Student: The target is a DNA-binding NtrC family response regulator from the Rhizobium/Agrobacterium group, with this sequence: MYQRTVLIVEDEFLIRIVLADTLANEGFDVVEAANVLEAVAVLGQRKIDAVITDIDMPGGLSGLDLAKMISTTHRDVPVIIASGGHRLQADELPGDAVFVPKPYGLEAIAAMVGEMTERGTSRIAG

The starting binder is an antibody Fv: VH: QITLKESGPTLVKPTQTLTLTCTVSGFRLSFASIHWIRQPPGKALEWLGVIIFFAGPNYNAAFMSRLTITKDNSKNQVVLTMNNMDPVDTATYYCARDVGIDTPLDYWGQGTLVTVSS VL: DIQMTQSPSSLSASVGDRVTITCKASQDIDELLAWYQQKPGKAPKLLILDADFSQTGVPDRFSGSGYGTDFTFTISSLQPEDIATYFCQQYHDFPLTFGQGTKLEIK

Folding the sequences together gives this model.
Amino acid sequence: MYQRTVLIVEDEFLIRIVLADTLANEGFDVVEAANVLEAVAVLGQRKIDAVITDIDMPGGLSGLDLAKMISTTHRDVPVIIASGGHRLQADELPGDAVFVPKPYGLEAIAAMVGEMTERGTSRIAG
Amino acid sequence: QITLKESGPTLVKPTQTLTLTCTVSGFRLSFASIHWIRQPPGKALEWLGVIIFFAGPNYNAAFMSRLTITKDNSKNQVVLTMNNMDPVDTATYYCARDVGIDTPLDYWGQGTLVTVSS
Amino acid sequence: DIQMTQSPSSLSASVGDRVTITCKASQDIDELLAWYQQKPGKAPKLLILDADFSQTGVPDRFSGSGYGTDFTFTISSLQPEDIATYFCQQYHDFPLTFGQGTKLEIK
Repeated sequence: MYQRTVLIVEDEFLIRIVLADTLANEGFDVVEAANVLEAVAVLGQRKIDAVITDIDMPGGLSGLDLAKMISTTHRDVPVIIASGGHRLQADELPGDAVFVPKPYGLEAIAAMVGEMTERGTSRIAG
Repeated sequence: QITLKESGPTLVKPTQTLTLTCTVSGFRLSFASIHWIRQPPGKALEWLGVIIFFAGPNYNAAFMSRLTITKDNSKNQVVLTMNNMDPVDTATYYCARDVGIDTPLDYWGQGTLVTVSS
Repeated sequence: DIQMTQSPSSLSASVGDRVTITCKASQDIDELLAWYQQKPGKAPKLLILDADFSQTGVPDRFSGSGYGTDFTFTISSLQPEDIATYFCQQYHDFPLTFGQGTKLEIK
């Protein structure tokens, strides 16, 4: 069974490290980015099985901008969008993106990633 | 276009088992939780339960002894099974989705009226 | 279970009137409250989420406010197409629970 790779896009270092550690303990390979531009670079360089992104990040591009790009250029890559203060209408979620409020439960995030990357046991229709 | 559609029998006799299917399109069941809600004629909406996409079913305690919610991601279907139907269970049954944690029900099916009578 | 008490149960108003509907939760639900519009024979339509945040495509005349246990839904200038039943719904805890609805009619 192929180890799944998760990209974490989070500008706050301690949040990013705690989440990365949690996912690594669940058996995922973890790649980190501090902003949207770093995330885009990673997506262009290697196969990513899921993305977790914060909405509000420095650098002029948001996690929503990233999710929209992924929905068109990497359509098989699920995205979890996390927000502490920014609200989203359901219609703003691109593709199969999923919303979670911050602070999020680390166990719930790990369970979501497991289901969304489908650890080799089911086929997704459509 | 995101759609949900309820299907199944519209007439059920008392004590029989109701089986309703929610067929979804425009999104994947690995990324959304599906709720079942009913509305008796002229009355308030009642939440029956949910199948949470990253966990499993959660049922309203008032119905949980009679209720099973299952899904098949490959068929885009969620199935409600409700045992021992009674005339008071006559209602329009809806399926609806949410897409995360602490998110509302953004898309609903059209509903299907189920009548329970002899 | 969290009880949602909605008031009034019915309301008659003229076109152009300001309409206010209230919803009270039996427990603190933070801002996790939605308002739905339901026209006869149709499924509910989501109008407001998180107490005060409008869903895409919802006219500006619809708004919500509140936090904790007391919530208000307002139509600033009633239009003929707003004839419907309106429901509040909390999504803080399972089971999800709905207000009994407010039937809105035009005089």

Where do they meet?

Tutor: With each chain numbered sequentially, VH V99 and I101 form backbone hydrogen bonds with target strand residue F99. VH F53 and F54 cover a nonpolar patch around target M112, and VH R28 makes a salt bridge with target D96. VL lies against the target between R87 and D91. All structures and binding changes here are a model's predictions, not observations.

Student: The first variant has F to Y at VH position 31, where the phenylalanine touches target P78, D96 and M116. Keep or toss?

Tutor: Either, as predicted binding is about the same, so the starting design remains our baseline, the best so far. Tyrosine touches the same residues, suggesting that its hydroxyl adds little. VH R28 gains a salt bridge with target D76, without evident benefit.

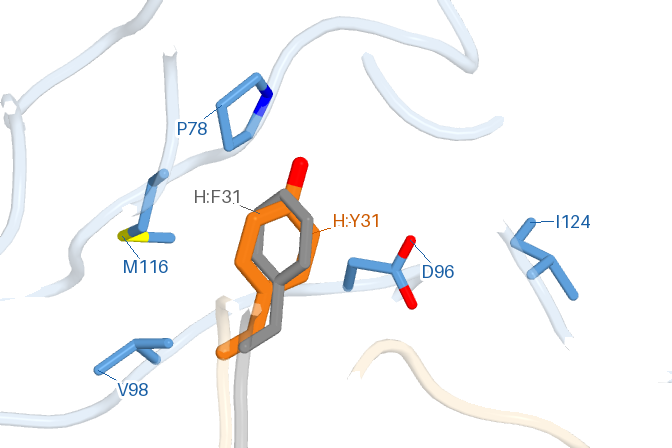
F to Y at VH position 31, with the old side chain gray, the new one orange, and target P78, D96, V98, M116 and I124 blue. Only one of the repeated predictions is pictured each time, with dashes for its possible hydrogen bonds; the text follows the consensus of the predictions, so the two can differ.

Student: Suppose the same ring is replaced through F to S at VH position 31. What happens?

Tutor: Binding is predicted to improve, and this becomes the baseline. Serine touches only target D96. VH R28 again reaches target D76, and new backbone hydrogen bonds link it to target D96 and link VH D102 to target R87. A small polar residue may let the loop settle better beside the aspartate.

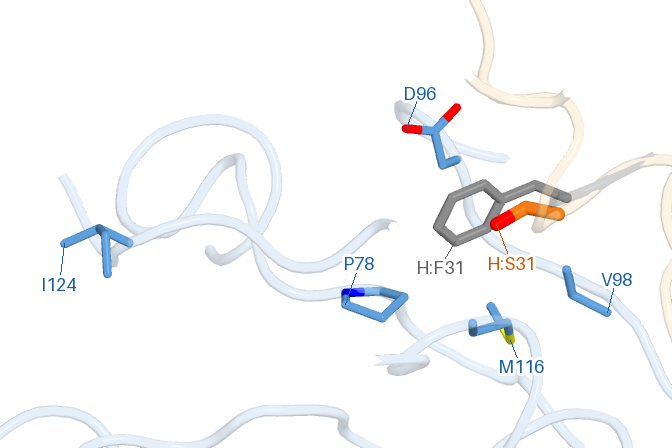
F to S at VH position 31, with target P78, D96, V98, M116 and I124.

Student: VH F54 rests on target A108, A111 and M112, and VH I101 on target V100, P101 and M112. In which direction do F to M at position 54 and I to Y at position 101 together push binding?

Tutor: Sharply downward in the prediction, so the baseline stands. The model cannot place this variant reliably, leaving its contacts unknown. Losing one ring or crowding in another could be responsible, but the pair does not separate them.

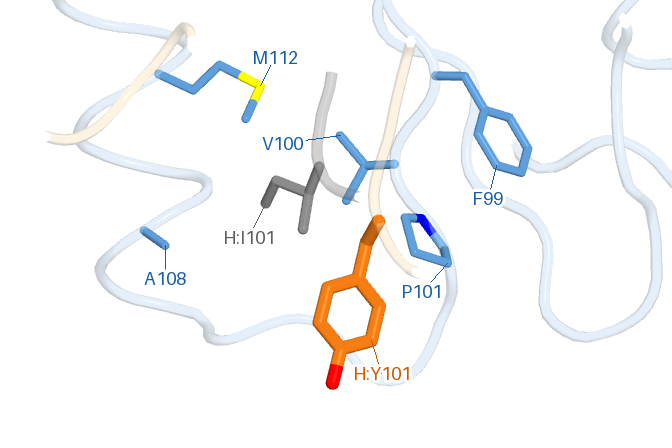
I to Y at VH position 101, with target F99, V100, P101, A108 and M112.

Student: VL F53 lies against target R87. Does F to P at VL position 53 make the binder stick better?

Tutor: No, predicted binding is far worse, and phenylalanine stays. No dependable pose emerges. Proline removes a flat surface suited to lying along arginine and also restricts the backbone, and either could matter.

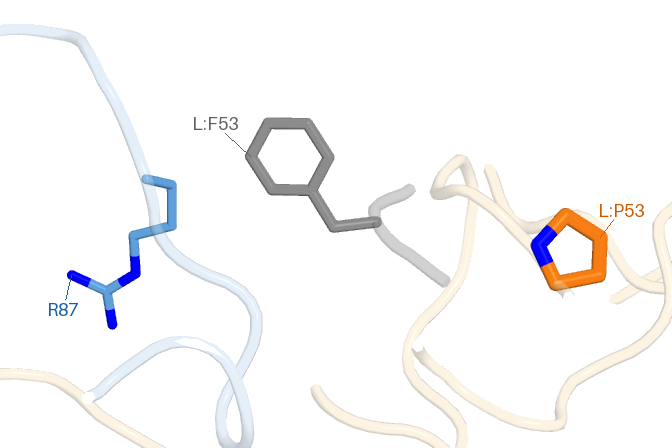
F to P at VL position 53, laid onto the earlier design's pose, with target R87.

Student: After F to Y at VH position 54, the ring on target A108, A111 and M112, does binding go down?

Tutor: No, it is predicted to go up, and Y54 joins S31 in the baseline VH. Tyrosine covers the same helix residues, while VL D50 loses a salt bridge with target R87. These contacts do not explain the gain, though tyrosine may preserve the packing while offering water a more polar edge.

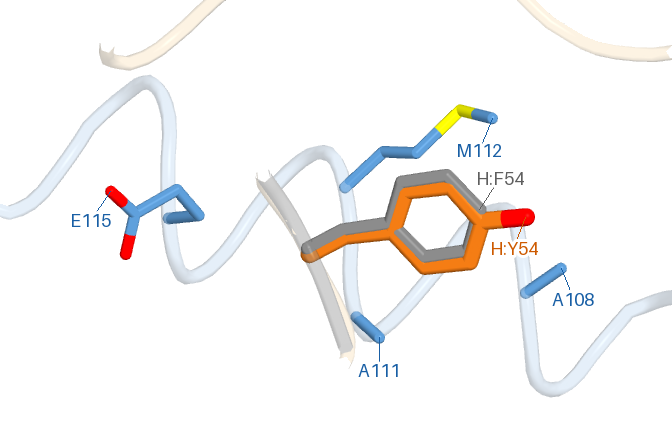
F to Y at VH position 54, with target A108, A111, M112 and E115.

Student: VH P104 has no lasting contact with the target. P to E at position 104: keep or toss?

Tutor: Toss; computed binding worsens greatly. Glutamate finds no steady partner either. VH V99 and I101 lose their backbone bonds to target F99, and VH D102 leaves target P101, although VL T56 gains a backbone hydrogen bond to target Q89. Proline probably shapes this loop, CDR-H3, for pairing with the strand.

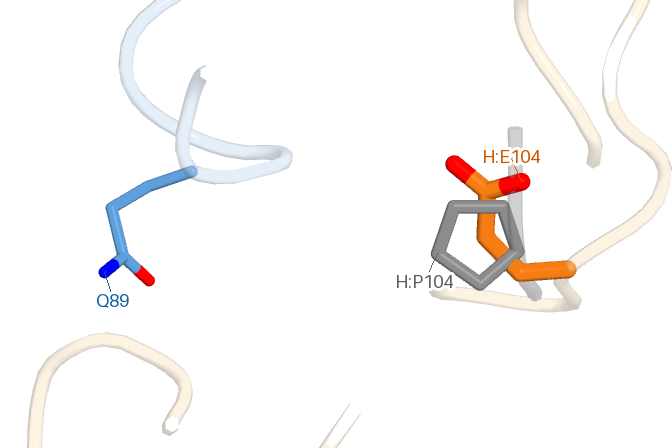
P to E at VH position 104, with target Q89.

Student: VL D52 also lacks a steady target contact. Suppose we introduce D to Y at position 52. What happens to binding?

Tutor: It is expected to weaken, so aspartate stays. Tyrosine makes no lasting contact, while VL F53 loses its packing against target R87 and VH R28 its backbone bond to target D96. The effect looks indirect, perhaps a shift of the VL loop to accommodate the ring.

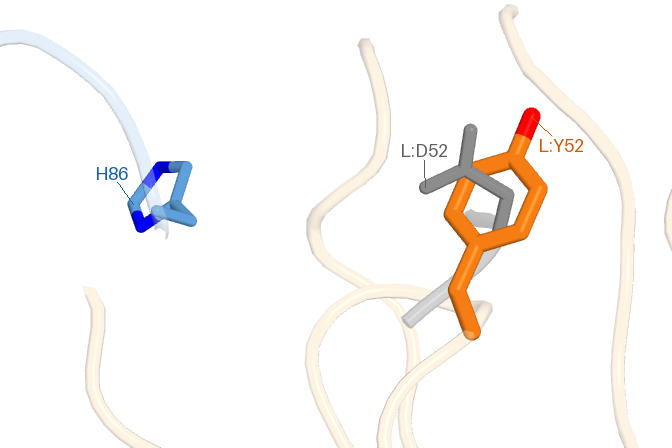
D to Y at VL position 52, with target H86.

Student: Back at the proline with no steady target contact, in which direction does P to S at VH position 104 push binding?

Tutor: Far downward, the model predicts, and the baseline is unchanged. Serine does not engage the target. VH I101 loses its backbone bond to target F99, VH T103 its packing there, and VH D102 its contact with target P101. New contacts from VH S31 to target M116 and VL T56 to target Q89 do not compensate. Since a small neutral residue also fares badly, lost rigidity is a likelier cause than glutamate's charge.

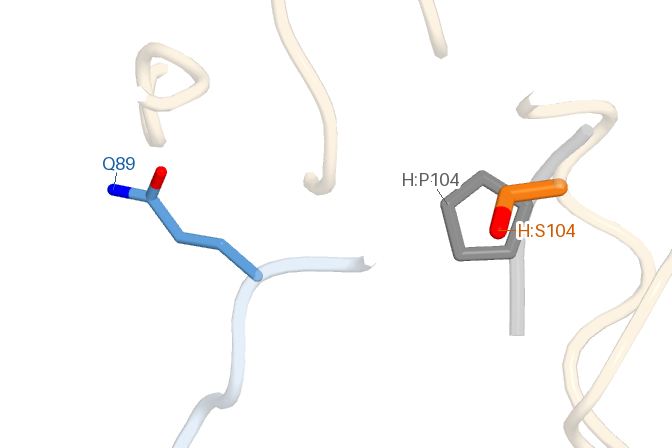
P to S at VH position 104, with target Q89.

Student: VH Y54 covers target A108, A111 and M112. Does Y to L at position 54 give a better grip?

Tutor: No, predicted binding is much worse, so tyrosine remains. There is no trustworthy pose to inspect. Both phenylalanine and tyrosine are accommodated, so this alanine-rich surface may need a broad ring that branched leucine cannot imitate.

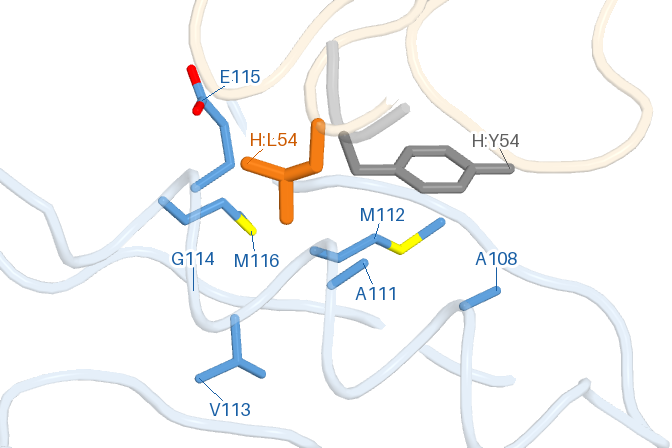
Y to L at VH position 54, laid onto the earlier design's pose, with target A108 and A111 through M116.

Student: Next door, VH F53 contacts target V98, M112, E115 and M116. After F to N at position 53, does binding go down?

Tutor: Yes, steeply in the prediction, and we retain phenylalanine. The variant's placement is uncertain, but a short polar amide is probably a poor match for valine and methionine side chains.

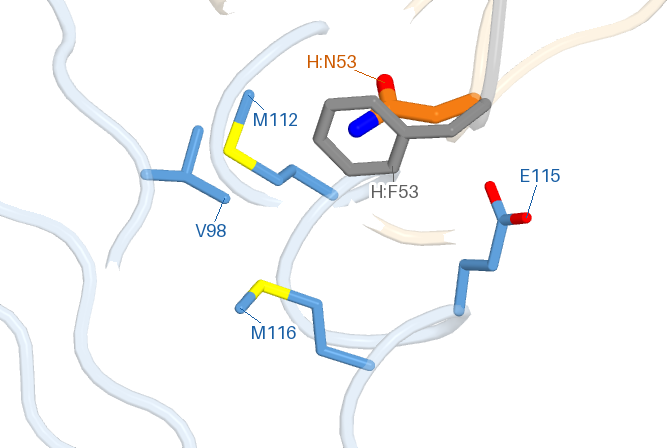
F to N at VH position 53, with target V98, M112, E115 and M116.

Student: VH I101 bonds to the backbone of target F99 and sits against target V100, P101 and M112. I to W at position 101: keep or toss?

Tutor: Toss; modelled binding is far worse. Yet tryptophan keeps those contacts and adds target Y104 and A108, while VH R28 picks up target R123. The contacts alone do not explain the drop. The bulky ring may strain the fit, which would also be consistent with the earlier paired variant carrying tyrosine here.

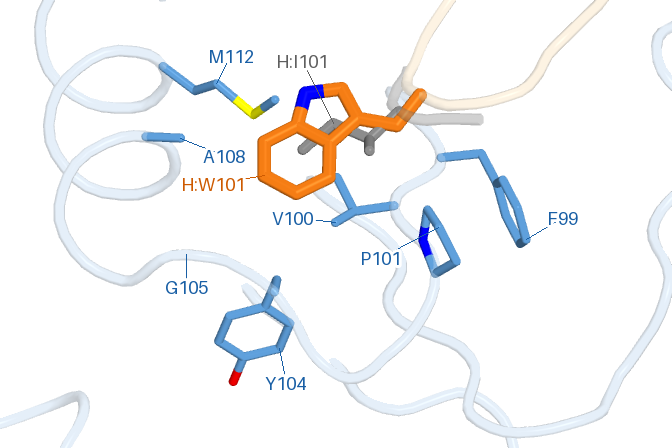
I to W at VH position 101, with target F99, V100, P101, Y104, A108 and M112.

Student: VH S31 touches target D96. Suppose S to F at position 31 restores the starting residue. What happens?

Tutor: Binding is predicted to weaken, so serine stays. The ring regains target P78 and M116, but VH R28 loses its packing and backbone bond with target D96, and VH F53 loses target E115. This supports the idea that bulk here hinders the neighbours.

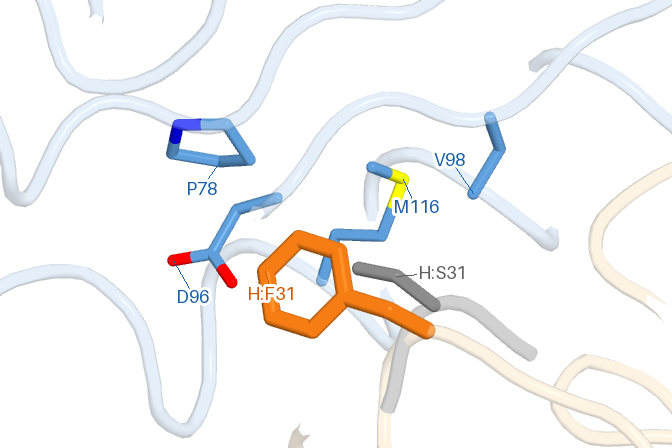
S to F at VH position 31, with target P78, D96, V98 and M116.

Student: VH D102 leans on target P101. In which direction does D to F at position 102 push binding?

Tutor: Downward, by prediction, so the baseline keeps aspartate. Phenylalanine only grazes target P101. A short acidic side chain may better suit this spot near the positively charged target R87.

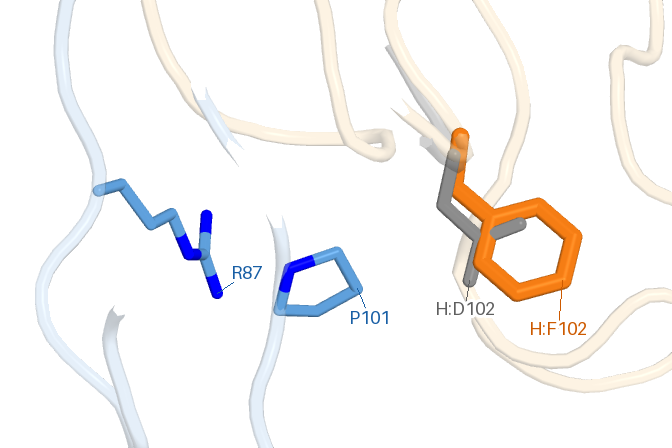
D to F at VH position 102, with target R87 and P101.

Student: VL Q55 just brushes target Q89 and D91, and VL L96 has no steady target contact. Do Q to R at position 55 and L to Y at position 96 together make the binder stick better?

Tutor: Yes, predicted binding improves, and both substitutions enter the baseline. VL R55 lies against target D91, where its positive charge may help, while VL Y96 makes no lasting target contact. VH G26 gains a backbone hydrogen bond with target A125, VH R28 contacts target I124, and VH N73 contacts target T121. The tyrosine might adjust how VH and VL fit together, but neither substitution can be credited alone.

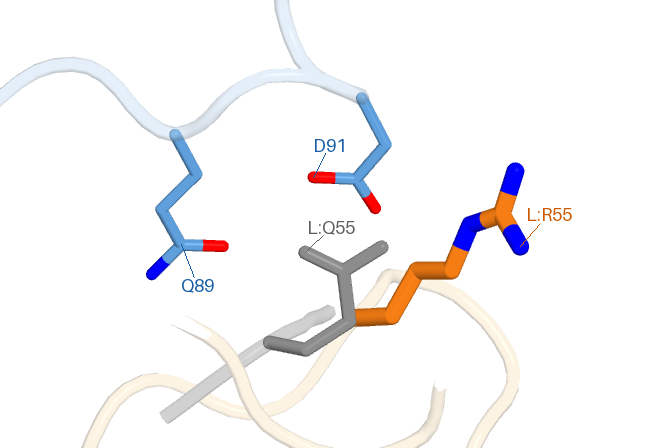
Q to R at VL position 55, with target Q89 and D91.

Student: Which design is best overall?

Tutor: The one carrying VH S31 and Y54 with VL R55 and Y96, which is predicted to bind far better than the start, with a confidently modelled interface: VH: QITLKESGPTLVKPTQTLTLTCTVSGFRLSSASIHWIRQPPGKALEWLGVIIFYAGPNYNAAFMSRLTITKDNSKNQVVLTMNNMDPVDTATYYCARDVGIDTPLDYWGQGTLVTVSS VL: DIQMTQSPSSLSASVGDRVTITCKASQDIDELLAWYQQKPGKAPKLLILDADFSRTGVPDRFSGSGYGTDFTFTISSLQPEDIATYFCQQYHDFPYTFGQGTKLEIK

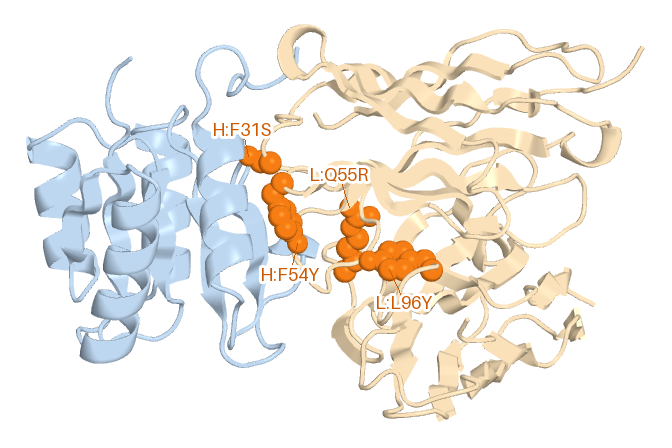
The whole final complex, with the target pale blue, the binder pale orange, and side chains that differ from the start as orange spheres.

Student: What does this target want from a binder?

Tutor: The predictions favor backbone pairing of VH V99 and I101 with target F99, supported by isoleucine's moderate bulk, aspartate at VH 102 and proline at VH 104. Over the patch around target M112, they favor aromatic rings: phenylalanine at VH 53 and tyrosine at VH 54. Beside target D96, they favor a small serine at VH 31, with VH R28 supplying salt bridges. In VL, they favor keeping D52 and F53 and taking R55 and Y96 as a pair.

They argue against large rings at VH 31, 101 and 102, and against giving up the rings at VH 53, VH 54 or VL 53. They also warn against replacing VH P104 or VL D52 merely because neither steadily touches the target, since both may hold their neighbours in place.